Shaping a nanobody against the ATP synthase epsilon chain

How does a protein grip a surface where greasy side chains lie beside charged ones? Covering nonpolar groups releases ordered water, but burying a charge without a partner is costly. Our target, the ATP synthase epsilon chain from Nocardioides, poses this problem with largely hydrophobic strands bordered by loops that carry acidic residues.

The target sequence is: MANTMRVALVAADREVWSGEATVVNARTLAGEIGIMANHTPIMSVLAEGQVDVRTVDDGHWVAAIDGGFISVAHNEVSLLCEHAEISHESNYDEAKRLLEEAKARSEAAS

Our starting nanobody is: QVQLVESGGGMVQPGGSLRLSCAASGFTRRSSITSWVRRAPGKGPEWVSVINSAGNQISYADSVEGRFTISRDNAKNTLYLQMNSLKPEDTALYYCARIDTDRDGVTVYWGQGTQVTVSS

Folding the sequences together gives this model.
């Protein structure tokens, strides 16, 4: 792998993760998208679903998001979501459960 | 009945400035991702800028970066686009968009648009 890119996953209440990565996979409303370092600029709306990130040092995490926006430029990837949760065990079912809990708390709060 | 209403468009000479506003009403959710999108004559939509609910994560299309500034005032439920160094290529109908989630998935709400015309 020649290069890495800077990735930020941001929820409405906090920055969920930021760091260096080699691959980001996500779903847009227009279909699945895979981003690697030096990708051409793109801006698109994210569908609800899974985000997969391959980090430096052969790491990997998955997140569940409720939709949002992806912006790619200048070797940086921003995933802006209202709600996003990462599984500490890289397990989408866990991430999805955490996401639904976060959405429930948000609906209860004014 | 949710509503997004843009204002601030008009005619301007190249190199000029305009400030667009988008007032949101009727939305019960406090946090949202909001964006400016433009549609030039005979072209499809182009995402111009996006800002998260807190206002601390912002992105721009390459064609406008350095010239346009997105901001939001959450107390007034208003989105802004400051447009400087305008070029004829910026001529378009400018829409604000709100990206919400709900039980039915992701929904994008649109305003009616405000016309910006940059004429030499």
């Amino acid at each position: 792998m020649a290069n890495t890119m800077r990735v930020a996953l941001v929820a409405a209440d906090r920055e969920v993760w930021s760091g260096e990565a080699t691959v980001v996979n996500a779903r847009t409303l227009a279909g699945e998208i895979g981003i690697m370092a030096n990708h051409t600029p793109i801006m698109s709306v994210l569908a609800e679903g899974q985000v997969d990130v391959r980090t430096v040092d052969d790491g990997h995490w998955v997140a569940a998001i409720d939709g949002g926006f992806i912006s790619v430029a200048h070797n940086e990837v921003s995933l802006l979501c209202e709600h996003a949760e990462i599984s500490h065990e890289s397990n989408y079912d866990e991430a999805k459960r955490l996401l639904e809990e976060a959405k429930a708390r948000s609906e209860a709060a004014s | 009945q949710v509503q997004l209403v843009e204002s601030g468009g008009g005619m301007v000479q190249p190199g000029g400035s305009l400030r667009l506003s988008c007032a949101a009403s009727g939305f019960t959710r406090r946090s949202s991702i909001t964006s400016w999108v433009r549609r030039a004559p005979g072209k499809g939509p182009e995402w111009v800028s996006v800002i998260n609910s807190a206002g601390n994560q912002i992105s721009y299309a390459d064609s406008v970066e350095g010239r346009f500034t997105i901001s939001r005032d959450n107390a007034k439920n208003t989105l802004y686009l400051q447009m400087n160094s305008l070029k004829p290529e910026d001529t378009a109908l400018y829409y604000c968009a709100r990206i919400d989630t709900d039980r039915d998935g992701v929904t994008v709400y649109w305003g009616q648009g405000t016309q910006v015309t940059v004429s030499s």

Every structure and outcome here comes from a model's prediction, and none from an experiment. Each round makes one swap in the reference, our best design so far. CDR1, CDR2 and CDR3 are the nanobody's binding loops.

Problem 1. We swap G to R at position 55, a CDR2 site with no lasting hold on the target. How well is the nanobody predicted to bind afterward?

Solution. Probably less well than before, so glycine stays. Arginine finds no steady partner either, and contacts do not explain the loss. Perhaps the loop needs glycine's backbone freedom.

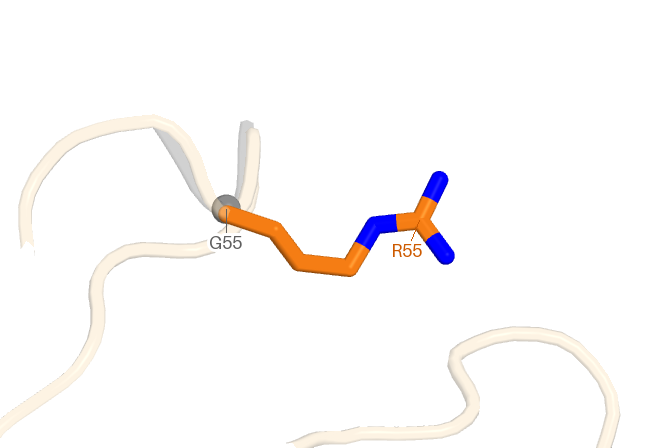
G to R at position 55, old side chain gray and new orange, with no target residue (blue in other close-ups) near enough to draw. Each close-up shows one of several predicted models, with close polar atoms joined by dashes; the text follows the consensus of the predictions, so the two can differ.

Problem 2. In CDR2, V50 rests against target M43 and F69. Relative to the reference, is V to L at position 50 expected to raise or lower binding?

Solution. Lower it, most likely, and by a lot. The variant cannot be placed reliably on the target, so its contacts are unknown. A plausible guess is that the longer leucine does not fit.

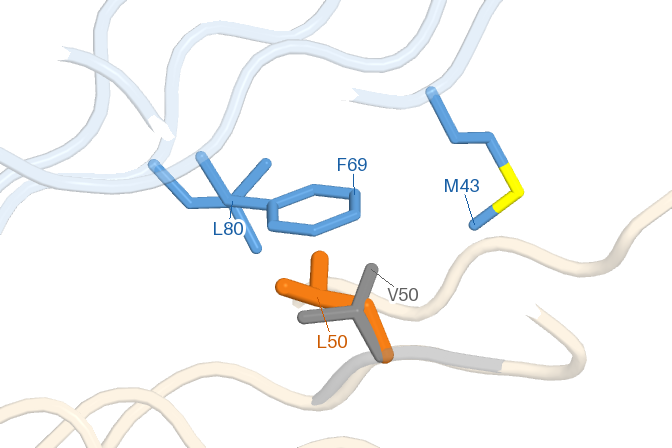
V to L at position 50, laid onto the earlier design's pose beside target M43, F69 and L80.

Problem 3. In CDR2, S59 hydrogen-bonds to target S71. S to I at position 59: keep or toss?

Solution. Keep; predicted binding improves, and this becomes the reference. Isoleucine gives up the bond and lies against target M43, S71 and L80, while binder I33, D62 and V106 gain contacts. Covering these greasy strands probably repays more than a bond that water could also supply.

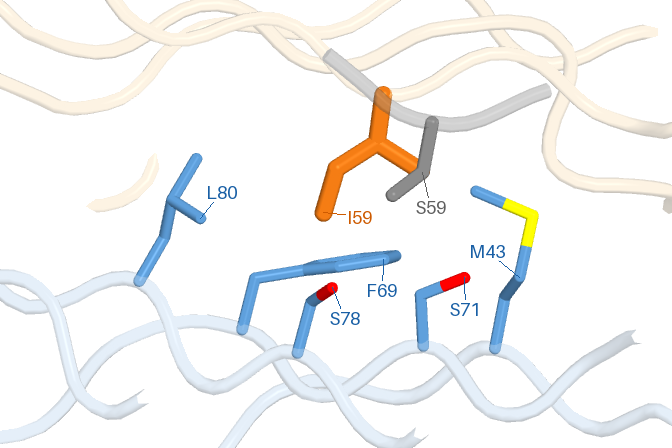
S to I at position 59, with target M43, S71 and L80.

Problem 4. Suppose we can afford only variants predicted to improve binding. In CDR3, V106 touches target L29 and A47. Does V to L at position 106 qualify?

Solution. It doesn't; computed binding goes down. Leucine retains target L29 but trades A47 for V45 and G67, and binder V108 loses its hold on target V45. The longer chain seems to displace its neighbor.

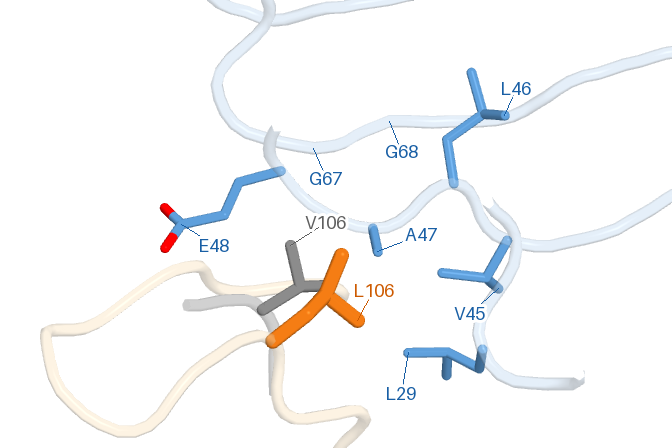
V to L at position 106, with target L29, V45, A47 and G67.

Problem 5. In CDR1, S31 only grazes target E82. After S to L at position 31, how well is the nanobody expected to bind?

Solution. Probably about as well as before, and the reference stands. Leucine settles on nothing, suggesting that extra hydrocarbon earns little without a surface to cover.

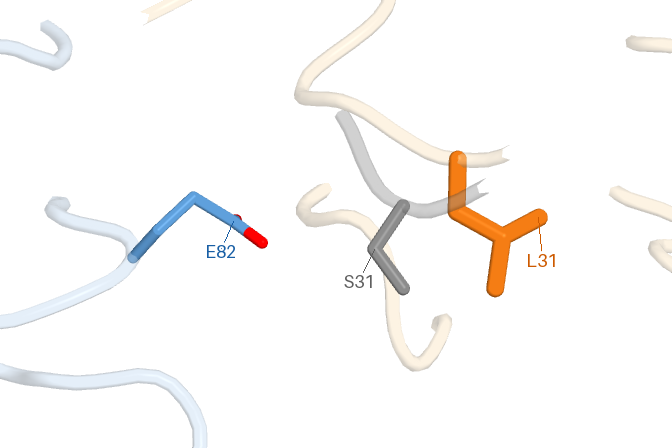
S to L at position 31, with target E82.

Problem 6. In CDR3, V108 leans on target V45. Would V to Y at position 108 be expected to raise or lower binding?

Solution. Lower it sharply, the prediction says. Tyrosine still meets target V45, and binder D102 gains a backbone hydrogen bond to target K103, but binder V106 loses target L29 and A47. The bulky ring probably pushes the loop out of place.

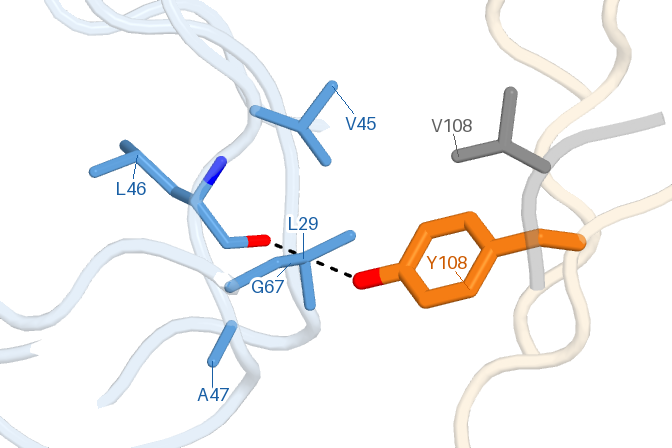
V to Y at position 108, with target L29, V45 and A47.

Problem 7. In CDR2, Q57 lies across target V10 and L80. Do we keep or toss Q to F at position 57?

Solution. Keep; modelled binding improves, giving a new reference. Phenylalanine covers the same pair and adds target S78, although binder I33 and V106 each shed a contact. A nonpolar ring likely suits these hydrophobic strand residues better than a polar amide does.

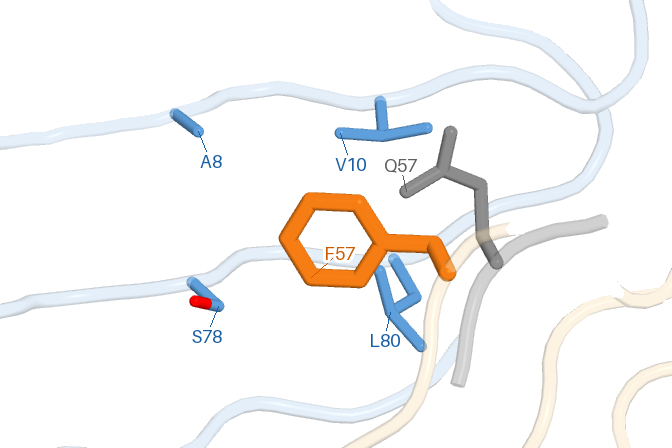
Q to F at position 57, with target V10, S78 and L80.

Problem 8. With F57 in place, binder G55 still has no regular partner on the target. Does G to R at position 55 earn a place in a budget reserved for improvements?

Solution. It doesn't; predicted binding falls steeply. Arginine again stays unengaged, and binder S53 loses a hydrogen bond to target E82. Both rounds at this site fit the idea that glycine helps shape CDR2.

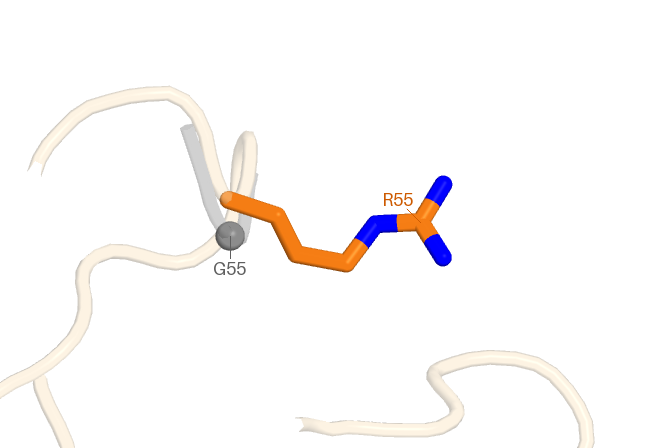
G to R at position 55, with no target residue close enough to show.

Problem 9. Binder I59 sits against target M43, S71 and L80. How does modelled binding fare after I to Y at position 59?

Solution. Probably far less well, so isoleucine stays. Tyrosine touches target S71, S78 and L80 and even hydrogen-bonds to S78, but it leaves M43. The site appears to prefer a compact aliphatic group to a long ring with a polar tip.

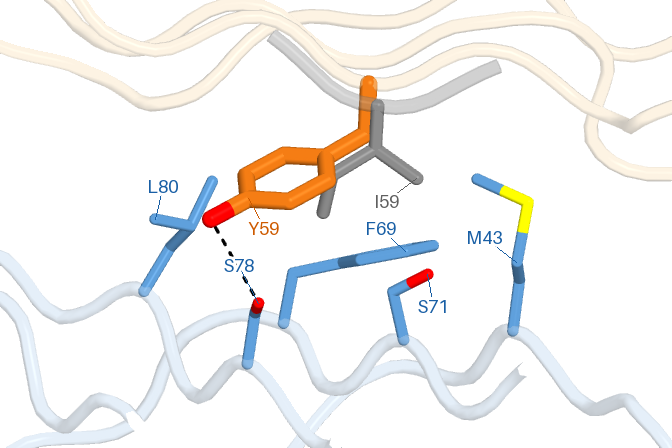
I to Y at position 59, with target M43, S71, S78 and L80.

Problem 10. In CDR2, N52 just brushes target V10 and L80. Is N to W at position 52 predicted to raise or lower binding?

Solution. Most likely lower it, and greatly. Tryptophan spreads over target A11, A12, L80, C81 and E82, and CDR3 gains contacts, but binder S53 loses its bond to target E82. Accommodating so large a ring may distort CDR2. More contact need not mean a better fit.

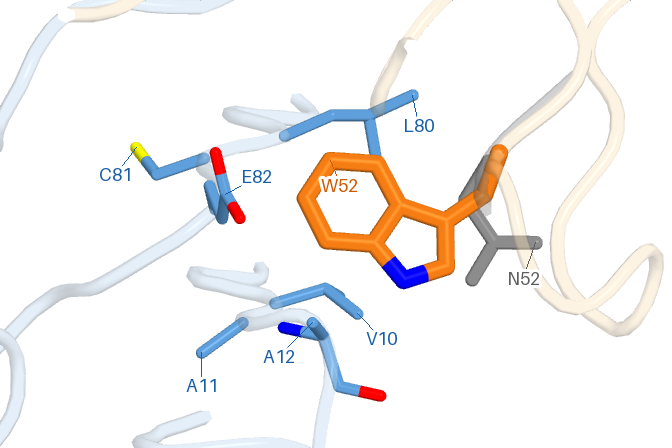
N to W at position 52, with target A11, A12, L80, C81 and E82.

Problem 11. Take binder N52 again, lightly touching target V10 and L80. N to I at position 52: keep or toss?

Solution. Either; predicted binding hardly moves, so asparagine remains. Isoleucine meets target A11, A12 and L80. Binder S53 shifts its bond from target E82 to the backbone of A12, binder S32 takes over at E82, and binder F57 reaches target A8. These exchanges may roughly cancel.

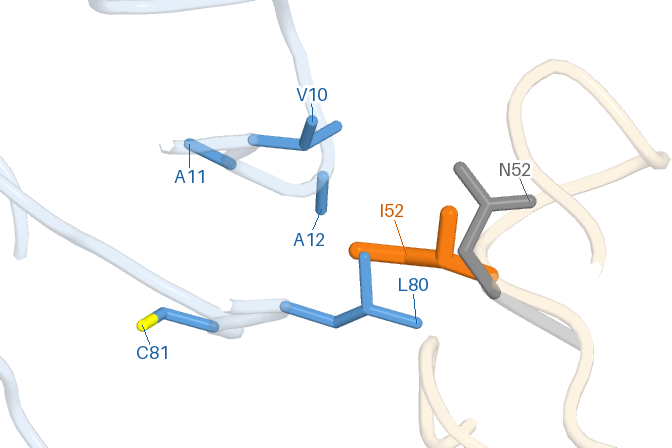
N to I at position 52, with target A11, A12 and L80.

Problem 12. Binder R103, in CDR3, makes glancing contact with target K103. If we pay only for gains, does R to N at position 103 qualify?

Solution. It doesn't; computed binding is flat. Asparagine is just as marginal there, though binder V106 regains target L29. Any repulsion between the two positive charges is presumably too weak for its removal to matter.

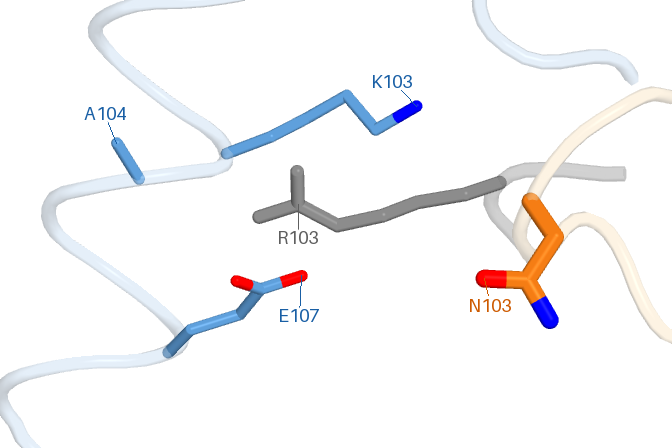
R to N at position 103, with target K103, A104 and E107.

Problem 13. In CDR1, S32 skims target E82. After S to Q at position 32, how well is the nanobody predicted to bind?

Solution. Probably much as before, and serine stays. Despite its reach, glutamine also only skims that glutamate, so it apparently adds nothing useful.

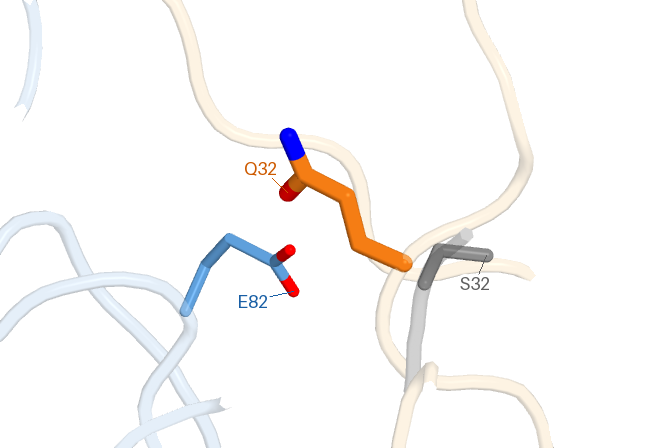
S to Q at position 32, with target E82.

Problem 14. In CDR3, T101 hydrogen-bonds to target D66 and nestles against D66 and G67. Would T to H at position 101 raise or lower computed binding?

Solution. Lower it, most likely. Histidine preserves the bond but exchanges target G67 for E82, while binder N52 settles against target L80. Small threonine probably follows this target loop more closely than a ring can.

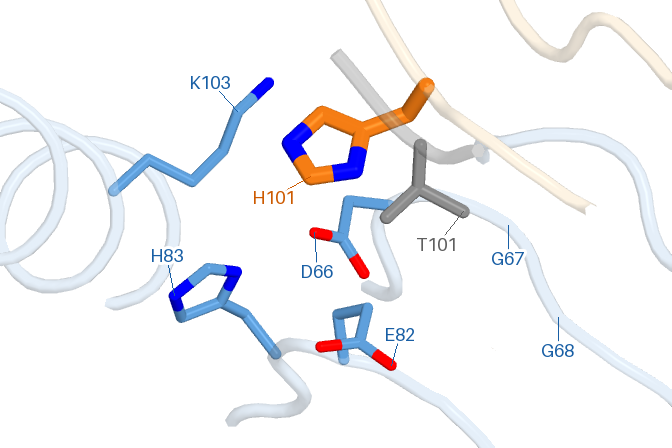
T to H at position 101, with target D66, G67 and E82.

Problem 15. Binder V108 still rests on target V45. Keep or toss V to I at position 108?

Solution. Keep; binding is predicted to improve, and the reference now carries I108. It touches the same target V45. Elsewhere, binder R29 gains a salt bridge to target E107, and binder N52 bonds to the backbone of target A11. One extra carbon may fill space that tyrosine overfills, though the distant contacts could also contribute.

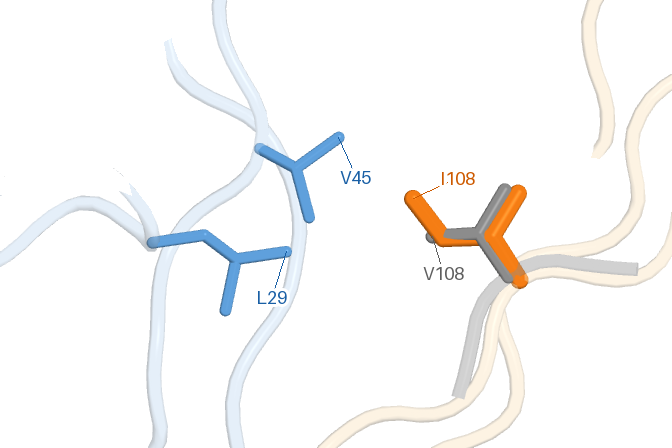
V to I at position 108, with target L29 and V45.

Problem 16. In CDR3, D102 has no consistent target partner. Is D to R at position 102 worth funding as an improvement?

Solution. It isn't; modelled binding stays level. Arginine is equally unattached, probably facing solvent. Binder R29 loses its bridge to target E107, which hints that this bridge contributes little.

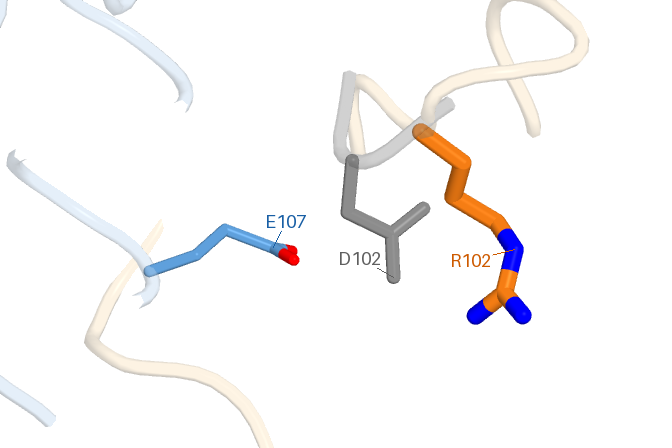
D to R at position 102, with target E107.

Problem 17. In CDR3, G105 scarcely reaches target E48. How well is the nanobody expected to bind after G to R at position 105?

Solution. Probably about equally well, so glycine remains. Arginine only grazes that glutamate. Binder R29 moves its salt bridge from target E107 to E82, and binder I99 picks up target F69. An opposite charge nearby apparently offers little unless a real pair forms.

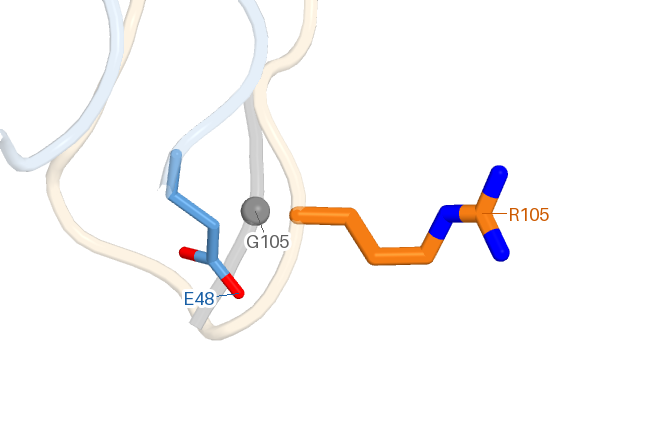
G to R at position 105, with target E48.

Problem 18. In CDR1, R30 brushes S106 on a target helix. Should R to K at position 30 raise or lower predicted binding?

Solution. Neither; it is expected to leave binding unchanged, and the reference holds. Lysine makes no lasting contact, so the original light touch seems dispensable.

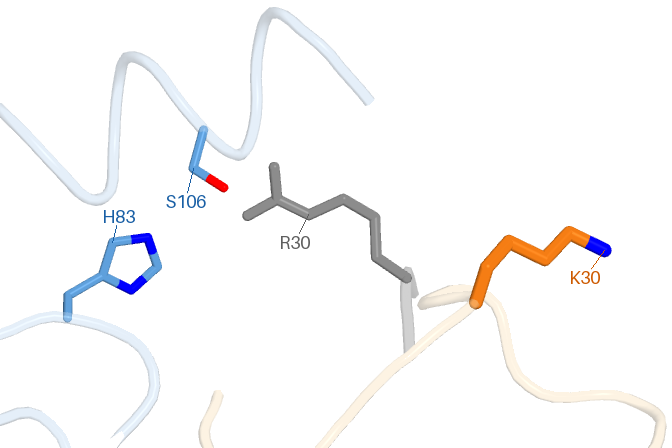
R to K at position 30, with target H83 and S106.

Problem 19. In CDR3, I99 presses against target V45. I to T at position 99: keep or toss?

Solution. Toss; predicted binding is much worse. Threonine hardly reaches target V45. Although binder T101 and V106 gain contacts, CDR2 loses several with target A11, A12 and D13. The smaller, more polar side chain probably removes a hydrophobic support and lets the nanobody shift.

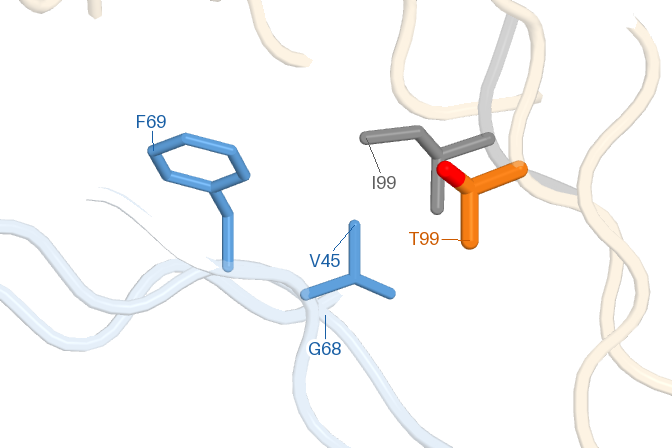
I to T at position 99, with target V45, G68 and F69.

The best design overall is the reference from round 15. It carries S to I at position 59, Q to F at position 57 and V to I at position 108, and it is predicted to bind far better than the starting nanobody, with a confidently modelled interface.

Its sequence is: QVQLVESGGGMVQPGGSLRLSCAASGFTRRSSITSWVRRAPGKGPEWVSVINSAGNFIIYADSVEGRFTISRDNAKNTLYLQMNSLKPEDTALYYCARIDTDRDGVTIYWGQGTQVTVSS

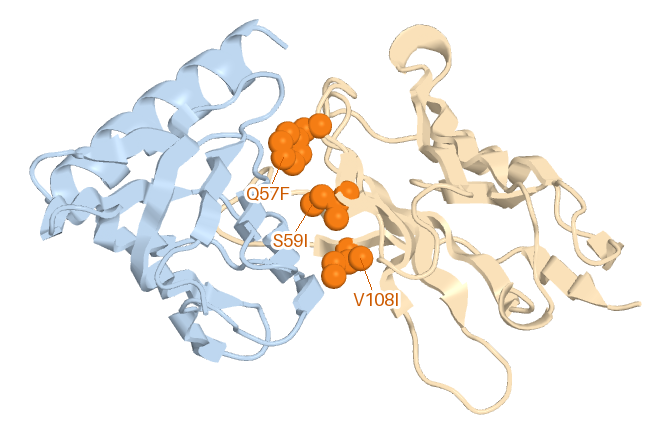
The whole final complex, target pale blue and binder pale orange, with side chains that differ from the start as orange spheres.

So what does this target want? The predictions favor nonpolar side chains of closely matched size over its strands: an aromatic ring at binder position 57 against target V10, S78 and L80, isoleucine at binder position 59 against target S71 and L80, and isoleucines at binder positions 99 and 108 against target V45. Valine is favored over leucine at binder positions 50 and 106, facing target F69 and A47 respectively. Binder I33 and W47 complete this hydrophobic face, though no round tests them.

Around that face, the predictions favor keeping small residues and their hydrogen bonds. Binder T101 pairs with target D66, binder S53 with target E82, and binder N52, A54 and N56 with the target backbone from A11 to D13, while glycine at binder position 55 probably supports the loop's shape.

They disfavor bulky rings at binder positions 52, 59, 101 and 108, threonine at 99 and arginine at 55, and they offer no reward for the swaps tried at the rim, at binder positions 30, 31, 32, 102, 103 and 105. The expected gains come from fitting the target's hydrophobic strands more closely without crowding them.